User: The target is single-stranded DNA-binding protein from Pseudomonadota.

Target sequence: MARGINKVILIGTLGNDPDVKHLPNTNCMATISVATNESWKDKTTGELKTKTEWHRVVLFGKVAEIAEQYLTKGSQVYIEGKLQTKKWTDQTGQDKYSTDVVVDMMGQLQMLGGKPTLPNSTNQNQAATLAVKPPTKEALEMEDSIPF

Starting binder: HGGESEEEERRRMIRFLRRMIRRLYRRLESLLERIGDLYYAMFQTVERKEREGDSPELERYLRELGRAVDRLKYQANALERMIDILMRILRRLQ

Backbone model:
Amino acid sequence: MARGINKVILIGTLGNDPDVKHLPNTNCMATISVATNESWKDKTTGELKTKTEWHRVVLFGKVAEIAEQYLTKGSQVYIEGKLQTKKWTDQTGQDKYSTDVVVDMMGQLQMLGGKPTLPNSTNQNQAATLAVKPPTKEALEMEDSIPF
Amino acid sequence: HGGESEEEERRRMIRFLRRMIRRLYRRLESLLERIGDLYYAMFQTVERKEREGDSPELERYLRELGRAVDRLKYQANALERMIDILMRILRRLQ
Repeated sequence: MARGINKVILIGTLGNDPDVKHLPNTNCMATISVATNESWKDKTTGELKTKTEWHRVVLFGKVAEIAEQYLTKGSQVYIEGKLQTKKWTDQTGQDKYSTDVVVDMMGQLQMLGGKPTLPNSTNQNQAATLAVKPPTKEALEMEDSIPF
Repeated sequence: HGGESEEEERRRMIRFLRRMIRRLYRRLESLLERIGDLYYAMFQTVERKEREGDSPELERYLRELGRAVDRLKYQANALERMIDILMRILRRLQ
């Protein structure tokens, strides 16, 4: 089967505090709801129109721990993740499908704007360095500037 | 004379280290993908428990998934340390 790309990029605002679950063996997951907004002026009526899309985002591992510590309702975030769809059966025996934006160790979460409530003097630097990024060839290529 | 030979050896070592580091990164990416799949299975299991109620079977499965994640994380951490060491050696040669 041909390879494809499964990548989602979102910049948006949390609609509620993260729903955090601590799993066995010190594993952590969090679920957040992220709003993305579009606005335009209706050329016919002159009215400001807005469209809000809500995205269910599931975070795992280090990203979930950072969300627990630093994210709250109204936080702005940059997200790189992927779509995953799960099948489940409801009480009536009907099959249901749910699609989530998944951020695991291969994805990214970065906080945008605002001041995190951290205990120490380097809060702004810590917020900037709390972006979680996957290991990539970009890190190697930045260290290796010699062409082959 | 000997300086030119040492420069050729240095370049060969640099190419070798880059190849090894790339190979290790590919293995690490594969491992992180597997961890992500296990995480999503844990998420599905948690949601199933919420819908259907707790059961010893679902709790046991969740623990098994958690152990699998931990084993893979241990391997991923070892690869990251190896990559860090090789990257430091590479920087000294450049």

Expert: Every structure and effect on binding described here is computed rather than measured.

User: What does asparagine in place of the binder's Glu29 do?

Expert: Predicted affinity is about the same. Glu29, in the first helix, rests against the target's Met106, which the shorter asparagine only grazes. That contact seems to matter little.

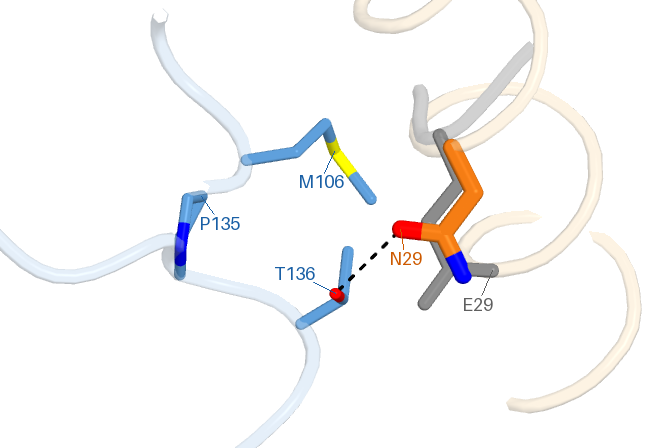
Asparagine (new, orange) in place of Glu29 (old, gray), near the target's Met106 and Pro135 (blue). The close-ups each come from a single predicted structure, whose polar contacts are dashed; only those that persist from model to model count as bonds in the text.

User: What about asparagine in place of Arg18, valine in place of Tyr25 and aspartate in place of Gly66?

Expert: This mutant is inferior by the score. Asp66, in the second helix, gains hydrogen bonds to the target's Asn25 and Asn27. But Arg18's salt bridge to the target's Asp144 goes, as does packing against its Pro24 and Pro135. The losses may outweigh the gains.

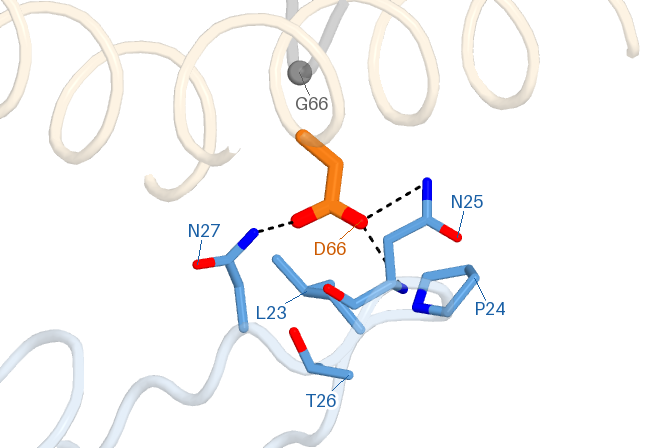
Aspartate in place of Gly66, with the target's Asn25 and Asn27.

User: And alanine in place of both Ile14 and Arg51, with tryptophan in place of Tyr40?

Expert: The score is essentially level. Tryptophan, midway along the first helix, keeps tyrosine's packing against the target's Gln84, Lys86 and Val102 but lacks its hydrogen bonds. Ala51 cannot reach the target's Trp88, and position 14 lies clear of the interface.

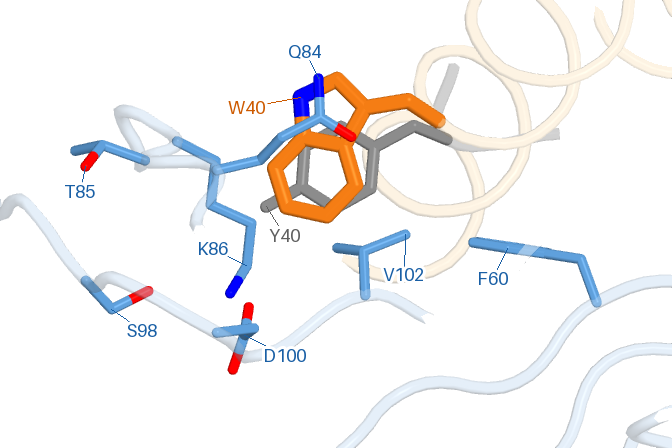
Tryptophan in place of Tyr40, with the target's Gln84, Lys86 and Val102.

User: How does tryptophan in place of Tyr39 fare?

Expert: Predicted affinity is higher, making this the best design so far. Tyr39, in the first helix, lies against the target's Asn27 and Phe60. Tryptophan keeps Phe60, hydrogen-bonds to Asn27 and extends to the target's Gly61, Asp104 and Met105. The larger ring probably covers this patch better, although the binder's Lys73 loses its own bond to Asn27.

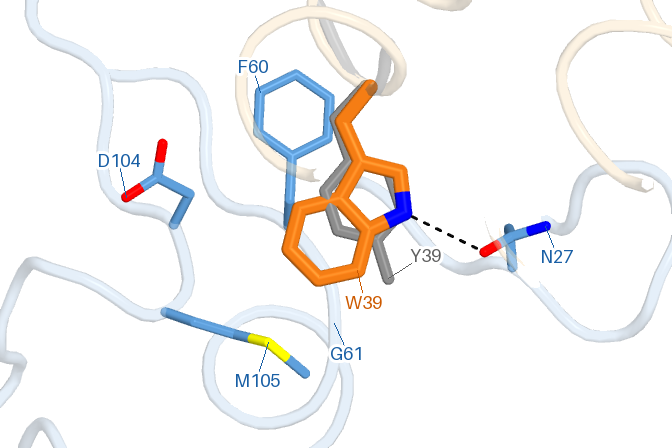
Tryptophan in place of Tyr39, with the target's Asn27, Phe60 and Met105.

User: Building on that, what about phenylalanine in place of Tyr40, asparagine in place of Arg51 and isoleucine in place of Leu62?

Expert: Predicted affinity is lower. Phenylalanine keeps the packing but loses hydrogen bonds to the target's Asp100 and Gln84 backbone. Asn51 leaves the target's Trp88, while Ile62 still meets its Pro24. The earlier Trp40 mutant tolerated similar losses, so they are an incomplete explanation.

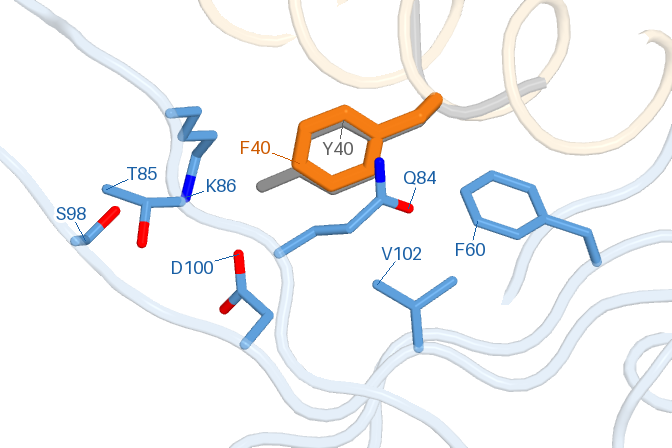
Phenylalanine in place of Tyr40, with the target's Gln84 and Asp100.

User: Isoleucine in place of Arg22?

Expert: Predicted affinity holds steady. Either side chain leans from the first helix onto the target's Leu140, suggesting that this contact needs no charge.

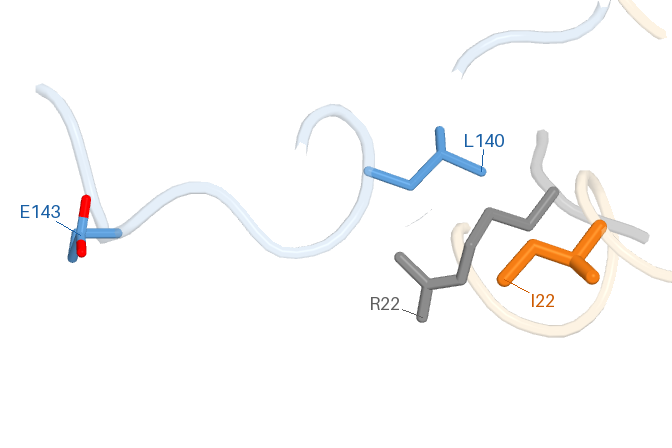
Isoleucine in place of Arg22, with the target's Leu140.

User: What happens with glycine in place of Lys73?

Expert: It is inferior by the score. Lys73 now only brushes the target's Asn27 and Met105, so the lost contact explains little. Glycine's flexibility may destabilize the second helix.

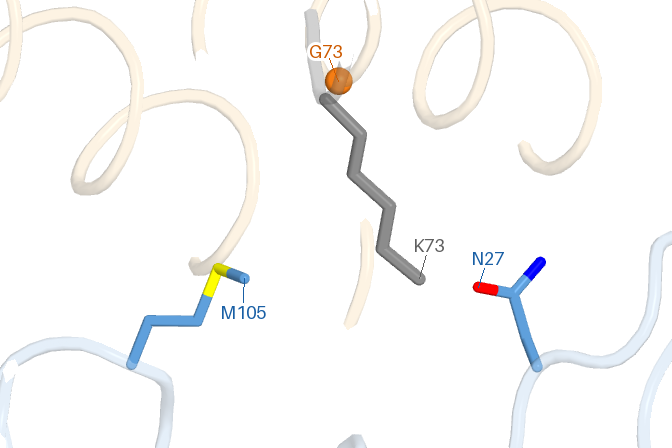
Glycine in place of Lys73, with the target's Asn27 and Met105.

User: What about glutamate in place of Arg18, glutamine in place of Phe43 and threonine in place of Glu47?

Expert: Predicted affinity is much lower. Phe43, in the first helix, nestles among the target's Met29, Val58, Phe60 and Lys86, and polar glutamine keeps only Met29 and Phe60. Thr47 forfeits salt bridges to the target's Arg56 and Lys86, and Glu18 leaves its Met142 and Glu143. Any of these could contribute.

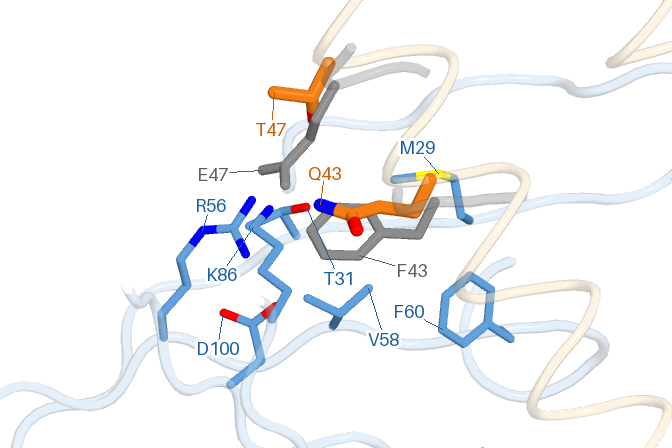
Glutamine in place of Phe43 and threonine in place of Glu47, with the target's Arg56, Val58 and Phe60.

User: And leucine in place of Tyr25, tyrosine in place of Leu32 and tryptophan in place of Tyr40?

Expert: This mutant is superior by the score and becomes the best design so far. Leu25 still meets the target's Thr136 and Ala139, though a hydrogen bond goes. Tyr32 presents a broader side chain to the same target residues, Met105, Met106 and Pro135. Trp40 trades hydrogen bonds for packing that includes the target's Asp100. Larger rings may fit these surfaces better, but no single change can take the credit.

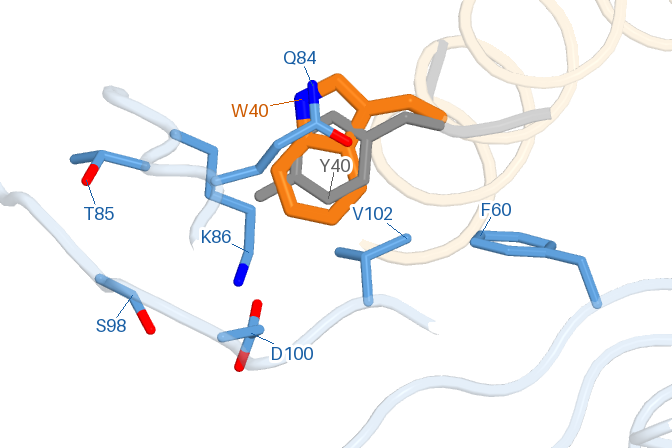
Tryptophan in place of Tyr40, with the target's Phe60, Asp100 and Val102.

User: From there, what about isoleucine in place of Arg22, proline in place of Arg23 and glutamine in place of Arg63?

Expert: The score hardly moves. Positions 22 and 23 have little or no target contact here, and Gln63 preserves the second helix's contact with the target's Pro24. Proline often disrupts helices, yet no net cost shows.

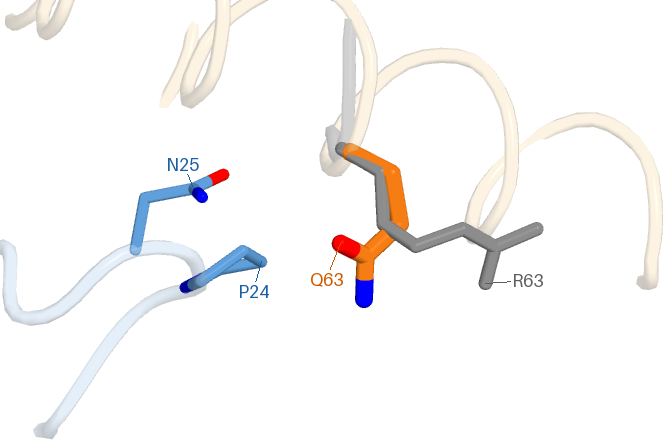
Glutamine in place of Arg63, with the target's Pro24.

User: Histidine in place of Arg67?

Expert: Predicted affinity is similar. The backbone at this second-helix position hydrogen-bonds to the target's Asn25. With histidine only a faint contact remains, so the bond appears dispensable.

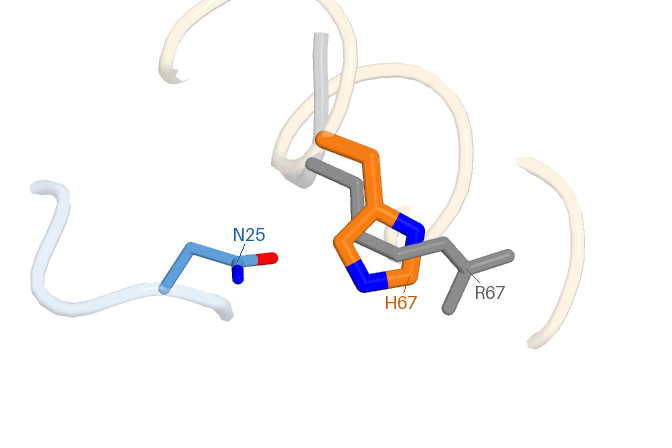
Histidine in place of Arg67, with the target's Asn25.

User: What comes of arginine in place of both Phe43 and Glu47, with asparagine in place of Gln44?

Expert: The mutant is far inferior by the score. Arg43 forms a salt bridge with the target's Asp100, and Asn44 still meets its Lys86. However, Glu47's salt bridges vanish, and both new arginines sit near the target's Arg56, probably repelling it.

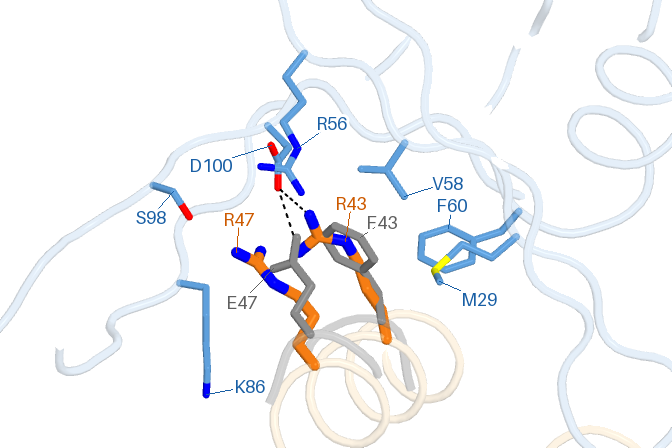
Arginine in place of Phe43 and Glu47, with the target's Arg56 and Asp100.

User: And isoleucine in place of Tyr32, glutamate in place of Trp40 and alanine in place of Phe43?

Expert: Predicted affinity is far lower. The binder cannot be placed reliably, so its new contacts are unknown. Removing three rings that cover the target's Met105, Val102 and Phe60 plausibly strips away much of the hydrophobic interface.

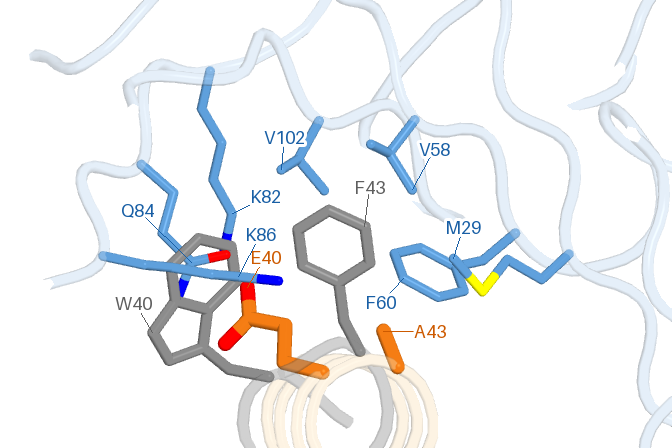
Glutamate in place of Trp40 and alanine in place of Phe43, with the target's Phe60 and Val102.

User: What about tryptophan in place of Arg11, methionine in place of Leu25 and isoleucine in place of Phe43?

Expert: By the score, it is greatly inferior. Trp11 and Met25 add contacts with the target's Pro147 and Leu140, respectively. Ile43 gains the target's Leu23 but loses its Val58 and Lys86, and the binder's Glu47 parts from the target's Arg56. Position 43 may need a flat ring as well as hydrophobicity, though the other changes cloud that inference.

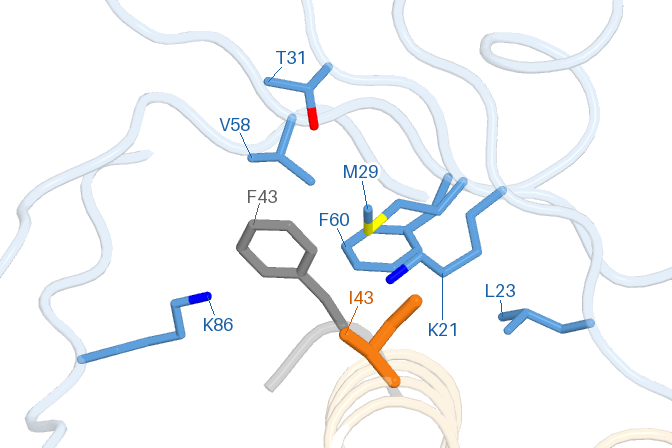
Isoleucine in place of Phe43, with the target's Leu23, Val58 and Phe60.

User: Lysine in place of Arg18, aspartate in place of Arg26 and asparagine in place of Arg67?

Expert: Predicted affinity is much the same. Lys18 exchanges a hydrogen bond to the target's Met142 backbone for contact with its Leu140. Asp26 gains a salt bridge to the target's Lys137, and Asn67 hydrogen-bonds to its Asn25, without net benefit.

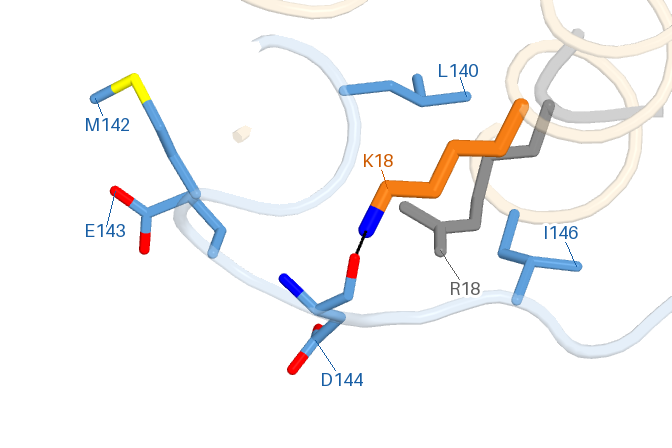
Lysine in place of Arg18, with the target's Leu140 and Met142.

User: And aspartate in place of Arg26 alone?

Expert: It roughly ties with the best design so far. Arg26, in the first helix, has no lasting target contact, whereas aspartate pairs with the target's Lys137. Water may compete with such a peripheral salt bridge.

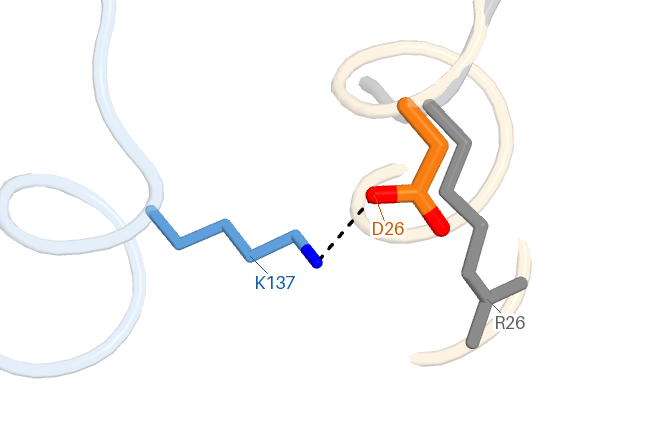
Aspartate in place of Arg26, with the target's Lys137.

User: Lysine in place of Arg18 alone?

Expert: The score is practically unchanged. The hydrogen bond shifts from the backbone of the target's Met142 to that of its Glu143, so either positive side chain seems to serve.

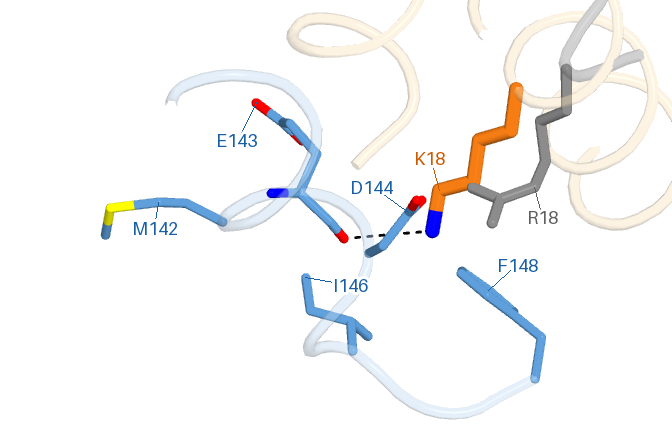
Lysine in place of Arg18, with the target's Met142 and Glu143.

User: Which design is best overall, and what does this target want?

Expert: The best carries Leu25, Tyr32, Trp39 and Trp40. Its predicted affinity is far higher than the starting binder's, and its interface is modelled with confidence.

Final sequence: HGGESEEEERRRMIRFLRRMIRRLLRRLESLYERIGDLWWAMFQTVERKEREGDSPELERYLRELGRAVDRLKYQANALERMIDILMRILRRLQ

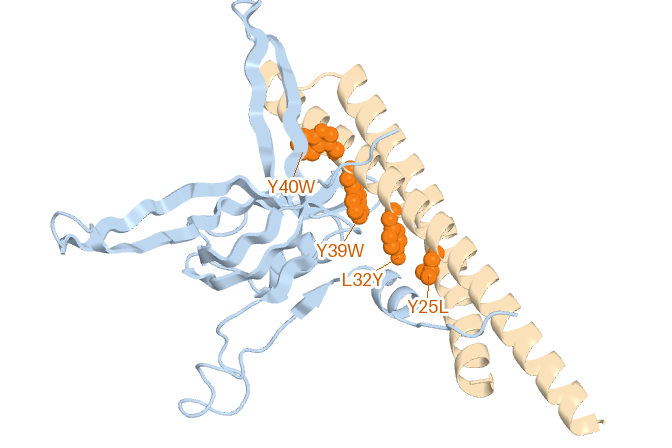
The final complex, with the target pale blue, the binder pale orange and the changed side chains as orange spheres.

The predictions favor aromatic side chains along the binder's first helix. Trp39, spanning the target's Phe60 and Met105, is the one improvement shown in isolation. Tyr32 against the target's Met105, Met106 and Pro135, and Trp40 against its Gln84, Lys86 and Val102, are favored as a set with Leu25.

They also favor keeping Phe43 among the target's Met29, Val58 and Phe60, and a negative charge at binder position 47 facing the target's Arg56 and Lys86. Every mutant replacing either has much lower predicted affinity, though always with other changes present.

Binder positions 18, 22, 26, 29, 63 and 67 tolerate some variation, and extra polar contacts at the edges bring no clear predicted gain. The predictions argue against losing the central rings, placing positive charge beside the target's Arg56, or putting glycine at binder position 73.